The target was an SCP2 domain-containing protein from Actinomycetes, possibly just one domain of it: MTVGPLFPPERLAALRSGDLADVRAALAGLPRAELAAWLATSEGEAVLRTVFERMPERYTGGPMDGQQTARWVVEREPAETLAYDLVLTEDNCEVRRTGTSGEPTVTLTLDAVSFVEMASAAAQGMDLLLQGRLQIQGDVHLAVRMESLFGLAAPGEPG

The starting design was a helical minibinder of 94 residues: HSDEEFVERIMEELEKALKRLLEQFDTLNKGGEEHEEIIEFLEEQVEKKFRKIVRESEDPEEAIERIEEGYERVIELLENIYKEAEEEEEEEED

Co-folded model of the target and the binder:
């Protein structure tokens, strides 16, 4: 259940919906500290897990040499880090727990607020990188393609 | 006026760093189209974002600080690209 006016039922429904415009609107006006605290709860964790588990539904694919693994590491202090491996081919995406796959092609590390903002196209990955909110280890070429592979980024943002 | 000059200078330094990285790839026998493509992409995106910071900032000193921080993140990323290429060469030599 929500605490006061910050998480009314309609905001929670929007956060769970997967509709980019609704999720982006639900994030607007929500203080970052309150969102971070909520994402560290079991309820927030369930939303994060659902986002990962639905990534295959959003995968548009693209040219790719064989199988590539993108490890996403979502930090939620004081809660435990949530990590998933996205196993990608030219036309398929599978979600697996980290540690059940081999070495990843690339690892992307960011806080939970940044992840939700990126997954809803409320923030662009390049901005997060330049702000030090996103770290990339490994194959940077694959990392910069993540948003386009999942139809998240809109690079023609109004200037 | 001076913040636009600052962006031009930092983009010149970024270009120099990118050129050195490409030359290092040549010494590793990794001078591939893939590395050139990612480097050109990064330069284009970084310049776009830095000019946006200047255009939207009301405080030039804050804009410069944000750009310097972003530049440091890009340099760290370039170092990661080089390390990955170096590790791939070592694996192939085995």
């Amino acid at each position: 259940m929500t605490v006061g006016p910050l998480f009314p039922p309609e905001r929670l429904a929007a956060l769970r919906s997967g509709d980019l415009a609704d999720v982006r609107a639900a994030l607007a006006g929500l203080p970052r500290a309150e969102l971070a605290a909520w994402l560290a709860t079991s309820e927030g964790e369930a939303v994060l897990r659902t986002v990962f588990e639905r990534m295959p539904e959003r995968y548009t694919g693209g040219p790719m040499d064989g199988q590539q693994t993108a490890r996403w590491v979502v930090e939620r202090e004081p809660a435990e880090t949530l990590a998933y491996d996205l196993v990608l081919t030219e036309d398929n995406c599978e979600v697996r727990r980290t540690g059940t796959s081999g070495e990843p092609t690339v690892t992307l590390t960011l806080d939970a607020v940044s992840f939700v903002e990126m997954a809803s196209a409320a923030a662009q990955g390049m901005d997060l990188l330049l702000q030090g909110r996103l770290q990339i280890q490994g194959d940077v070429h694959l990392a910069v393609r993540m948003e386009s592979l999942f139809g998240l980024a809109a690079p023609g943002e109004p200037g | 006026h001076s913040d636009e000059e600052f962006v031009e200078r930092i983009m010149e330094e970024l270009e120099k760093a990118l050129k050195r990285l490409l030359e290092q790839f040549d010494t590793l026998n990794k001078g591939g189209e893939e590395h050139e493509e990612i480097i050109e992409f990064l330069e284009e995106q970084v310049e776009k974002k830095f000019r946006k910071i200047v255009r939207e900032s009301e405080d030039p000193e804050e804009a410069i600080e944000r750009i310097e921080e972003g530049y440091e993140r890009v340099i760290e990323l370039l170092e990661n690209i080089y390390k990955e290429a170096e590790e791939e060469e070592e694996e192939e030599e085995d």

The site combined nonpolar side chains on target helices (M126, L129, L130, V140, V144) with nearby D127 and H141, a strand carrying I136, and a loop at G138 and D139. Binder helices 2 and 3 lay across it. Below, residues numbered above 100 are the target's and the rest are the binder's.

All structures and binding effects were model predictions, and experiments might give different results. Each round made replacements in the best design so far, the baseline.

## Round 1: position 73

With R73->N in helix 3, predicted binding was stronger. Arginine had rested against target L129, L130 and G132. Asparagine kept the L130 contact and formed a hydrogen bond to its backbone, suggesting that a short amide suited this spot better than a long, charged chain. This became the baseline.

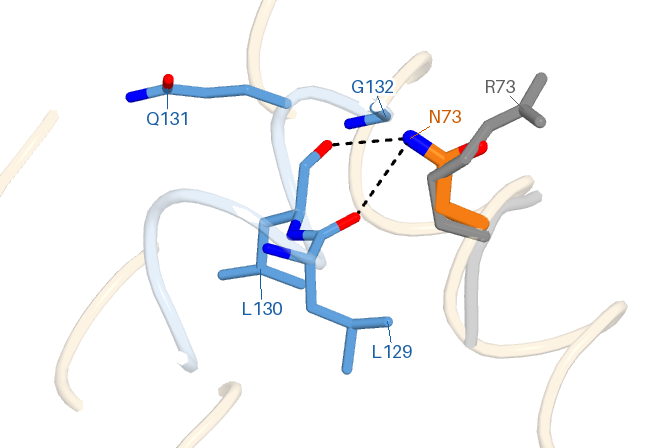
R73->N beside target L129, L130, Q131 and G132, with the old side chain gray, the new one orange and target residues blue. These views use one predicted model apiece and draw its polar contacts as dashes; the discussion ignores those that don't recur across predictions.

## Round 2: positions 69, 73 and 77

The calculation strongly disfavored E69->D/N73->L/L77->I, all in helix 3. The variant could not be placed reliably on the target. Leucine cannot supply N73's side-chain hydrogen bond, and isoleucine may have fitted less well against target I136 and V140, but neither effect was isolated. The baseline stood.

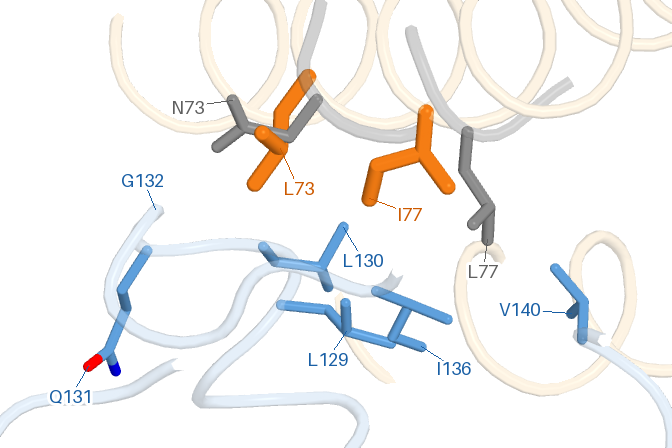
N73->L/L77->I with target L129, L130, I136 and V140.

## Round 3: positions 38 and 85

I38->L/A85->V was expected to help. In helix 2, I38 had touched target H141 and V144; leucine also reached V140, and binder H35 gained a hydrogen bond to H141. Position 85 in helix 3 had no lasting target contact either way. Leucine's different branching offered a plausible explanation, though it was not tested alone. Both replacements were kept.

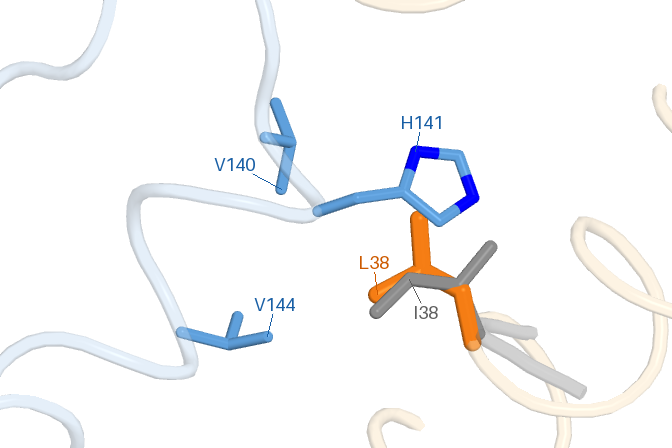
I38->L with target V140, H141 and V144.

## Round 4: positions 42, 49 and 70

Predicted binding was much weaker after L42->I/K49->M/G70->L. In helix 2, M49 lacked lysine's salt bridge to target D127 and hydrogen bond to Q124, while I42 lost a faint contact with V144. In helix 3, L70 pressed against L130. Binder F41, F50 and L77 lost contact with V144, L130 and I136, respectively, and new contacts elsewhere apparently did not compensate. The variant was dropped.

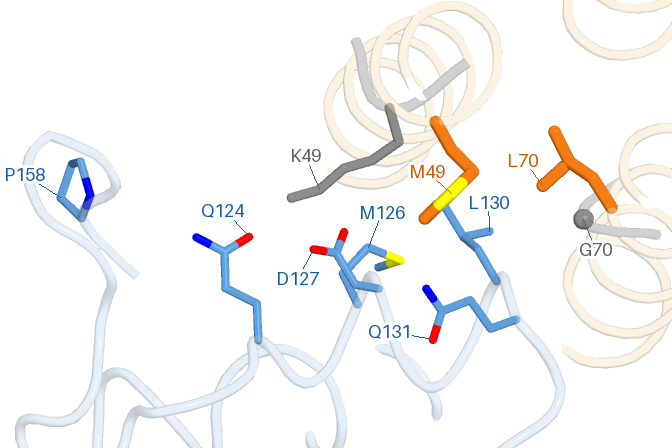
K49->M/G70->L with target Q124, M126, D127, L130 and Q131.

## Round 5: position 70

G70->L alone was expected to hurt greatly. Glycine had only grazed target L130, and with leucine no dependable binding arrangement emerged. Helix 3 probably had little room for bulk here, which could also explain the previous round. Glycine stayed.

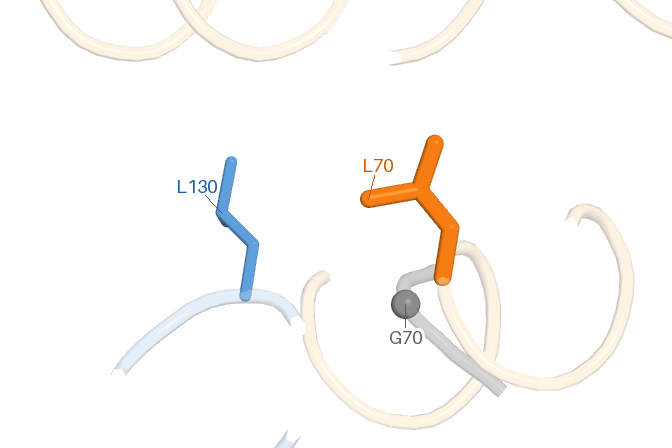
G70->L beside target L130.

## Round 6: positions 10, 49 and 54

I10->V/K49->G/V54->A left predicted binding essentially unchanged. Glycine gave up most of K49's contacts, but binder K52 took over the salt bridge to target D127 and V46 met M126, perhaps offsetting the loss. Positions 10 and 54, in helices 1 and 2, made no regular contact with the target. The baseline was retained.

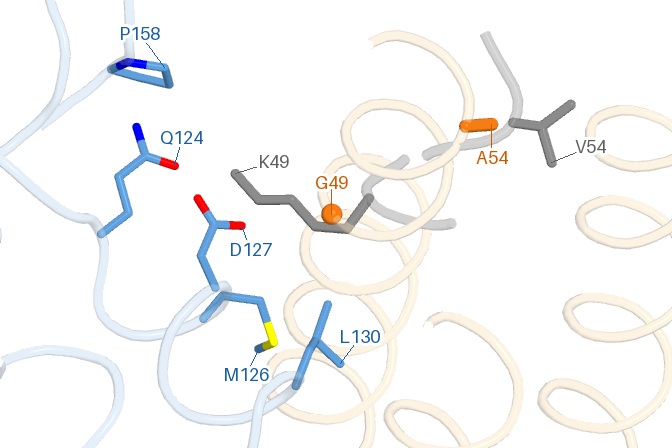
K49->G/V54->A with target Q124, M126, D127 and L130.

## Round 7: position 69

The calculation was about neutral toward E69->A in helix 3. Glutamate had only brushed target L130 and Q131, and alanine still brushed L130, so the acidic group seemed to contribute little. The replacement was not adopted.

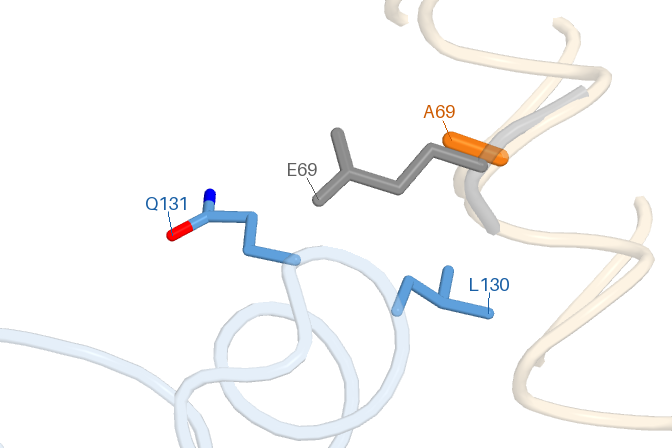
E69->A near target L130 and Q131.

## Round 8: positions 47 and 80

E47->R/N80->L weakened predicted binding. In this baseline, N80 of helix 3 hydrogen-bonded to the backbone of target I136 and touched Q137. Leucine instead met V140, a nonpolar contact that may not have repaid the lost bond. Position 47 in helix 2 had no steady target partner before or after. Neither replacement was kept.

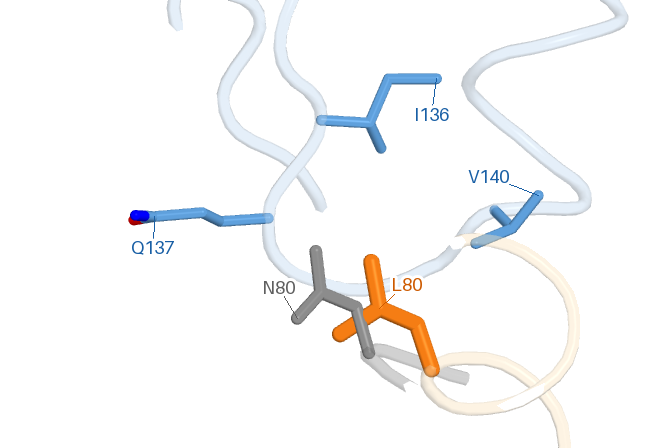
N80->L with target I136, Q137 and V140.

## Round 9: positions 34 and 77

E34->N/L77->K was heavily disfavored by the calculation, and no reliable complex emerged. E34 in helix 2 had lain against target H141, and L77 in helix 3 against I136 and V140. Burying a charge among those nonpolar residues would probably be costly, although N34 may have contributed. The baseline held.

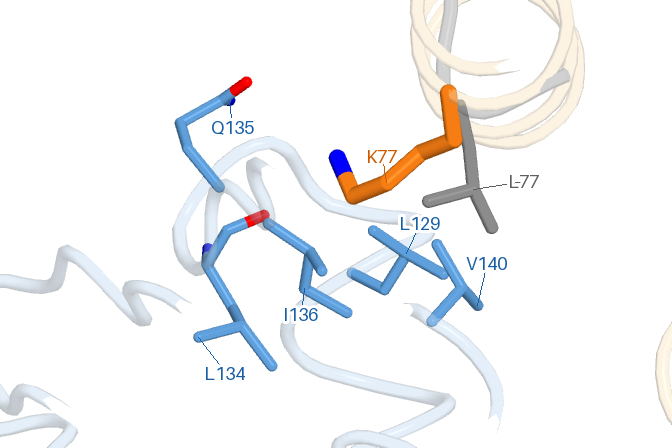
L77->K, with the variant laid onto the earlier design's pose, near target L129, I136 and V140.

## Round 10: positions 25, 41 and 49

The calculation favored F25->I/F41->Y/K49->G. In helix 2, tyrosine preserved phenylalanine's contact with target V144 and extended to loop residue P158. With G49, binder K52 again paired with D127 and V46 met M126, while N73 added a hydrogen bond to the L129 backbone. Position 25 in helix 1 remained outside the interface. No single replacement could be credited, and all three entered the baseline.

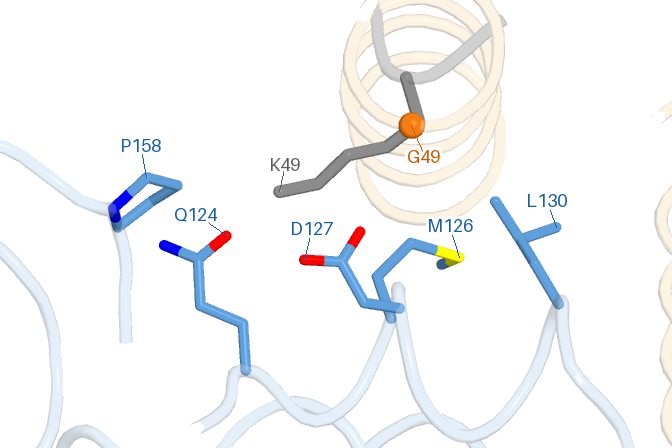
K49->G with target Q124, M126, D127, L130 and P158.

## Round 11: positions 52 and 84

After K52->I/E84->L, predicted binding was far weaker. Isoleucine removed helix 2's salt bridge to target D127, with no K49 left to stand in. In helix 3, L84 kept glutamate's contact with D139 but lost G138. The missing ion pair was a plausible cause, though the two effects were not separated. Both replacements were discarded.

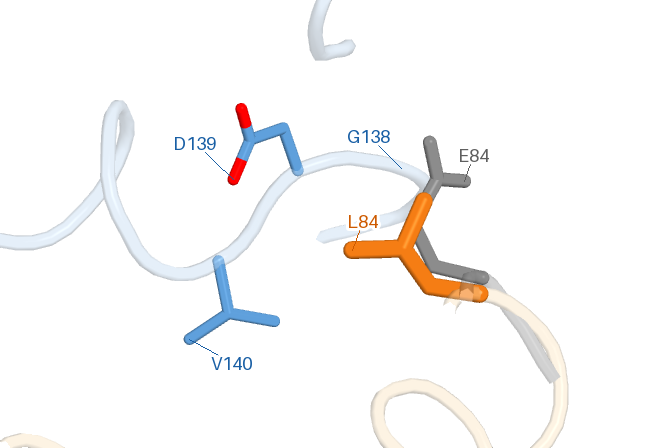
E84->L beside target G138, D139 and V140.

## Round 12: position 41

Y41->E was expected to hurt binding severely. Glutamate scarcely reached target V144 and lost P158, and binder H35, L77 and N80 also lost interactions. Since both phenylalanine and tyrosine had covered V144, this position appeared to need a broad ring surface more than a charged group. Tyrosine stayed.

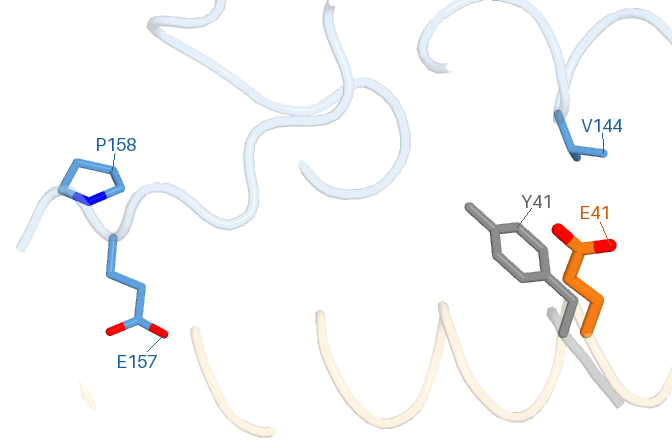
Y41->E with target V144, E157 and P158.

## Round 13: positions 76, 80 and 84

E76->R/N80->L/E84->N, along helix 3, gave much weaker predicted binding. L80 touched target I136, Q137 and V140 but forfeited asparagine's hydrogen bond, now to the G138 backbone. N84 only skimmed G138, and R76 lost a marginal contact with Q135. As in round 8, nonpolar contact seemed a poor substitute for the backbone bond, though N80->L was never tested alone. The baseline remained.

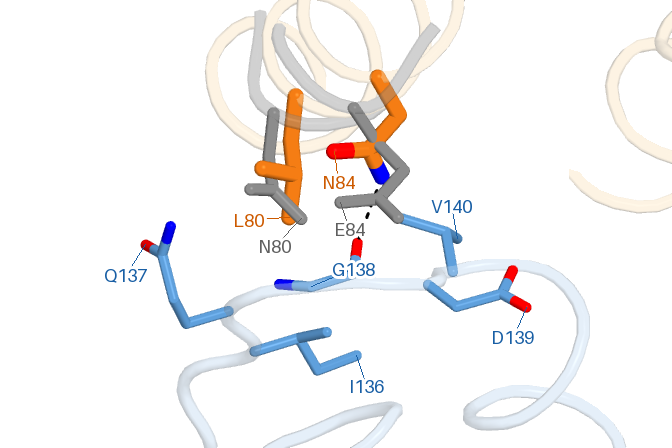
N80->L/E84->N along target I136 through V140.

## Round 14: positions 42 and 74

The calculation sharply disfavored L42->K/V74->A and left the binder's placement uncertain. L42 in helix 2 had made only glancing contact with target M126 and V144, as had V74 in helix 3 with L129 and L130. Those contacts did not explain so large an effect; the binder's own core may have been disturbed. The variant was set aside.

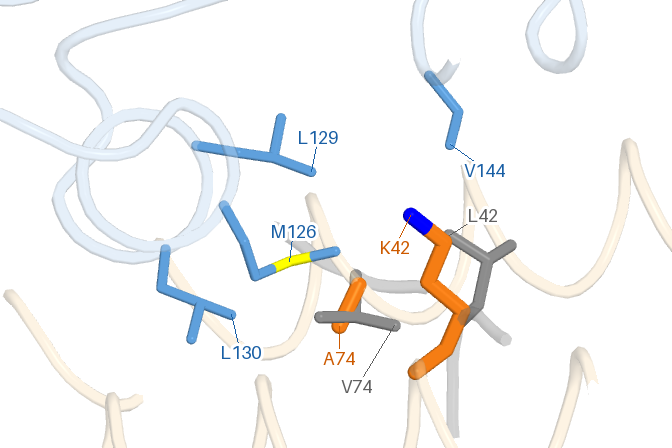
L42->K/V74->A with target M126, L129, L130 and V144.

## Round 15: positions 45 and 81

Predicted binding fell steeply with Q45->E/I81->L. In helix 2, E45 still touched target M126, though now with a negative charge. In helix 3, L81 made looser contact with V140 than isoleucine had, and binder N80 lost its bond to G138. Charge, shape or both could have been responsible. Neither replacement was carried forward.

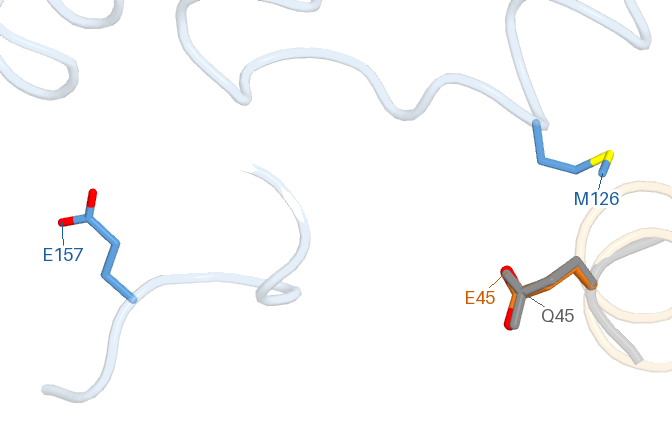
Q45->E with target M126 and E157.

## The final design

The best design came from round 10 and carried F25->I/I38->L/F41->Y/K49->G/R73->N/A85->V. Its interface was modelled with confidence, and its predicted binding was much stronger than at the start.

Final sequence: HSDEEFVERIMEELEKALKRLLEQIDTLNKGGEEHEELIEYLEEQVEKGFRKIVRESEDPEEAIERIEEGYENVIELLENIYKEVEEEEEEEED

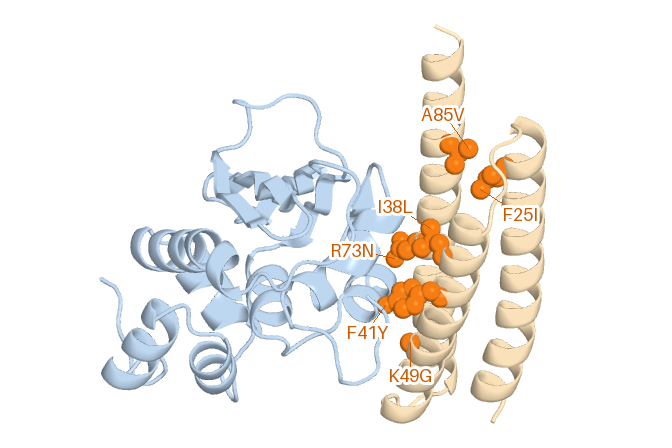
The whole final complex, with the target pale blue, the binder pale orange and side chains that differ from the start as orange spheres.

The predictions favored a binder that covered the target's nonpolar patch with L38, L77 and I81 around V140, an aromatic residue at 41 against V144, Q45 and V46 against M126, and F50 against L130. Around this patch they favored short amides at 73 and 80 to hydrogen-bond with the target backbone, and a lysine at 49 or 52 to pair with D127.

The clearest things to avoid were leucine in place of G70 and glutamate at 41, each disfavored on its own. Combined replacements also argued, less directly, against lysine at 42 or 77, leucine at 73 or 80, and leaving target D127 without a positive partner.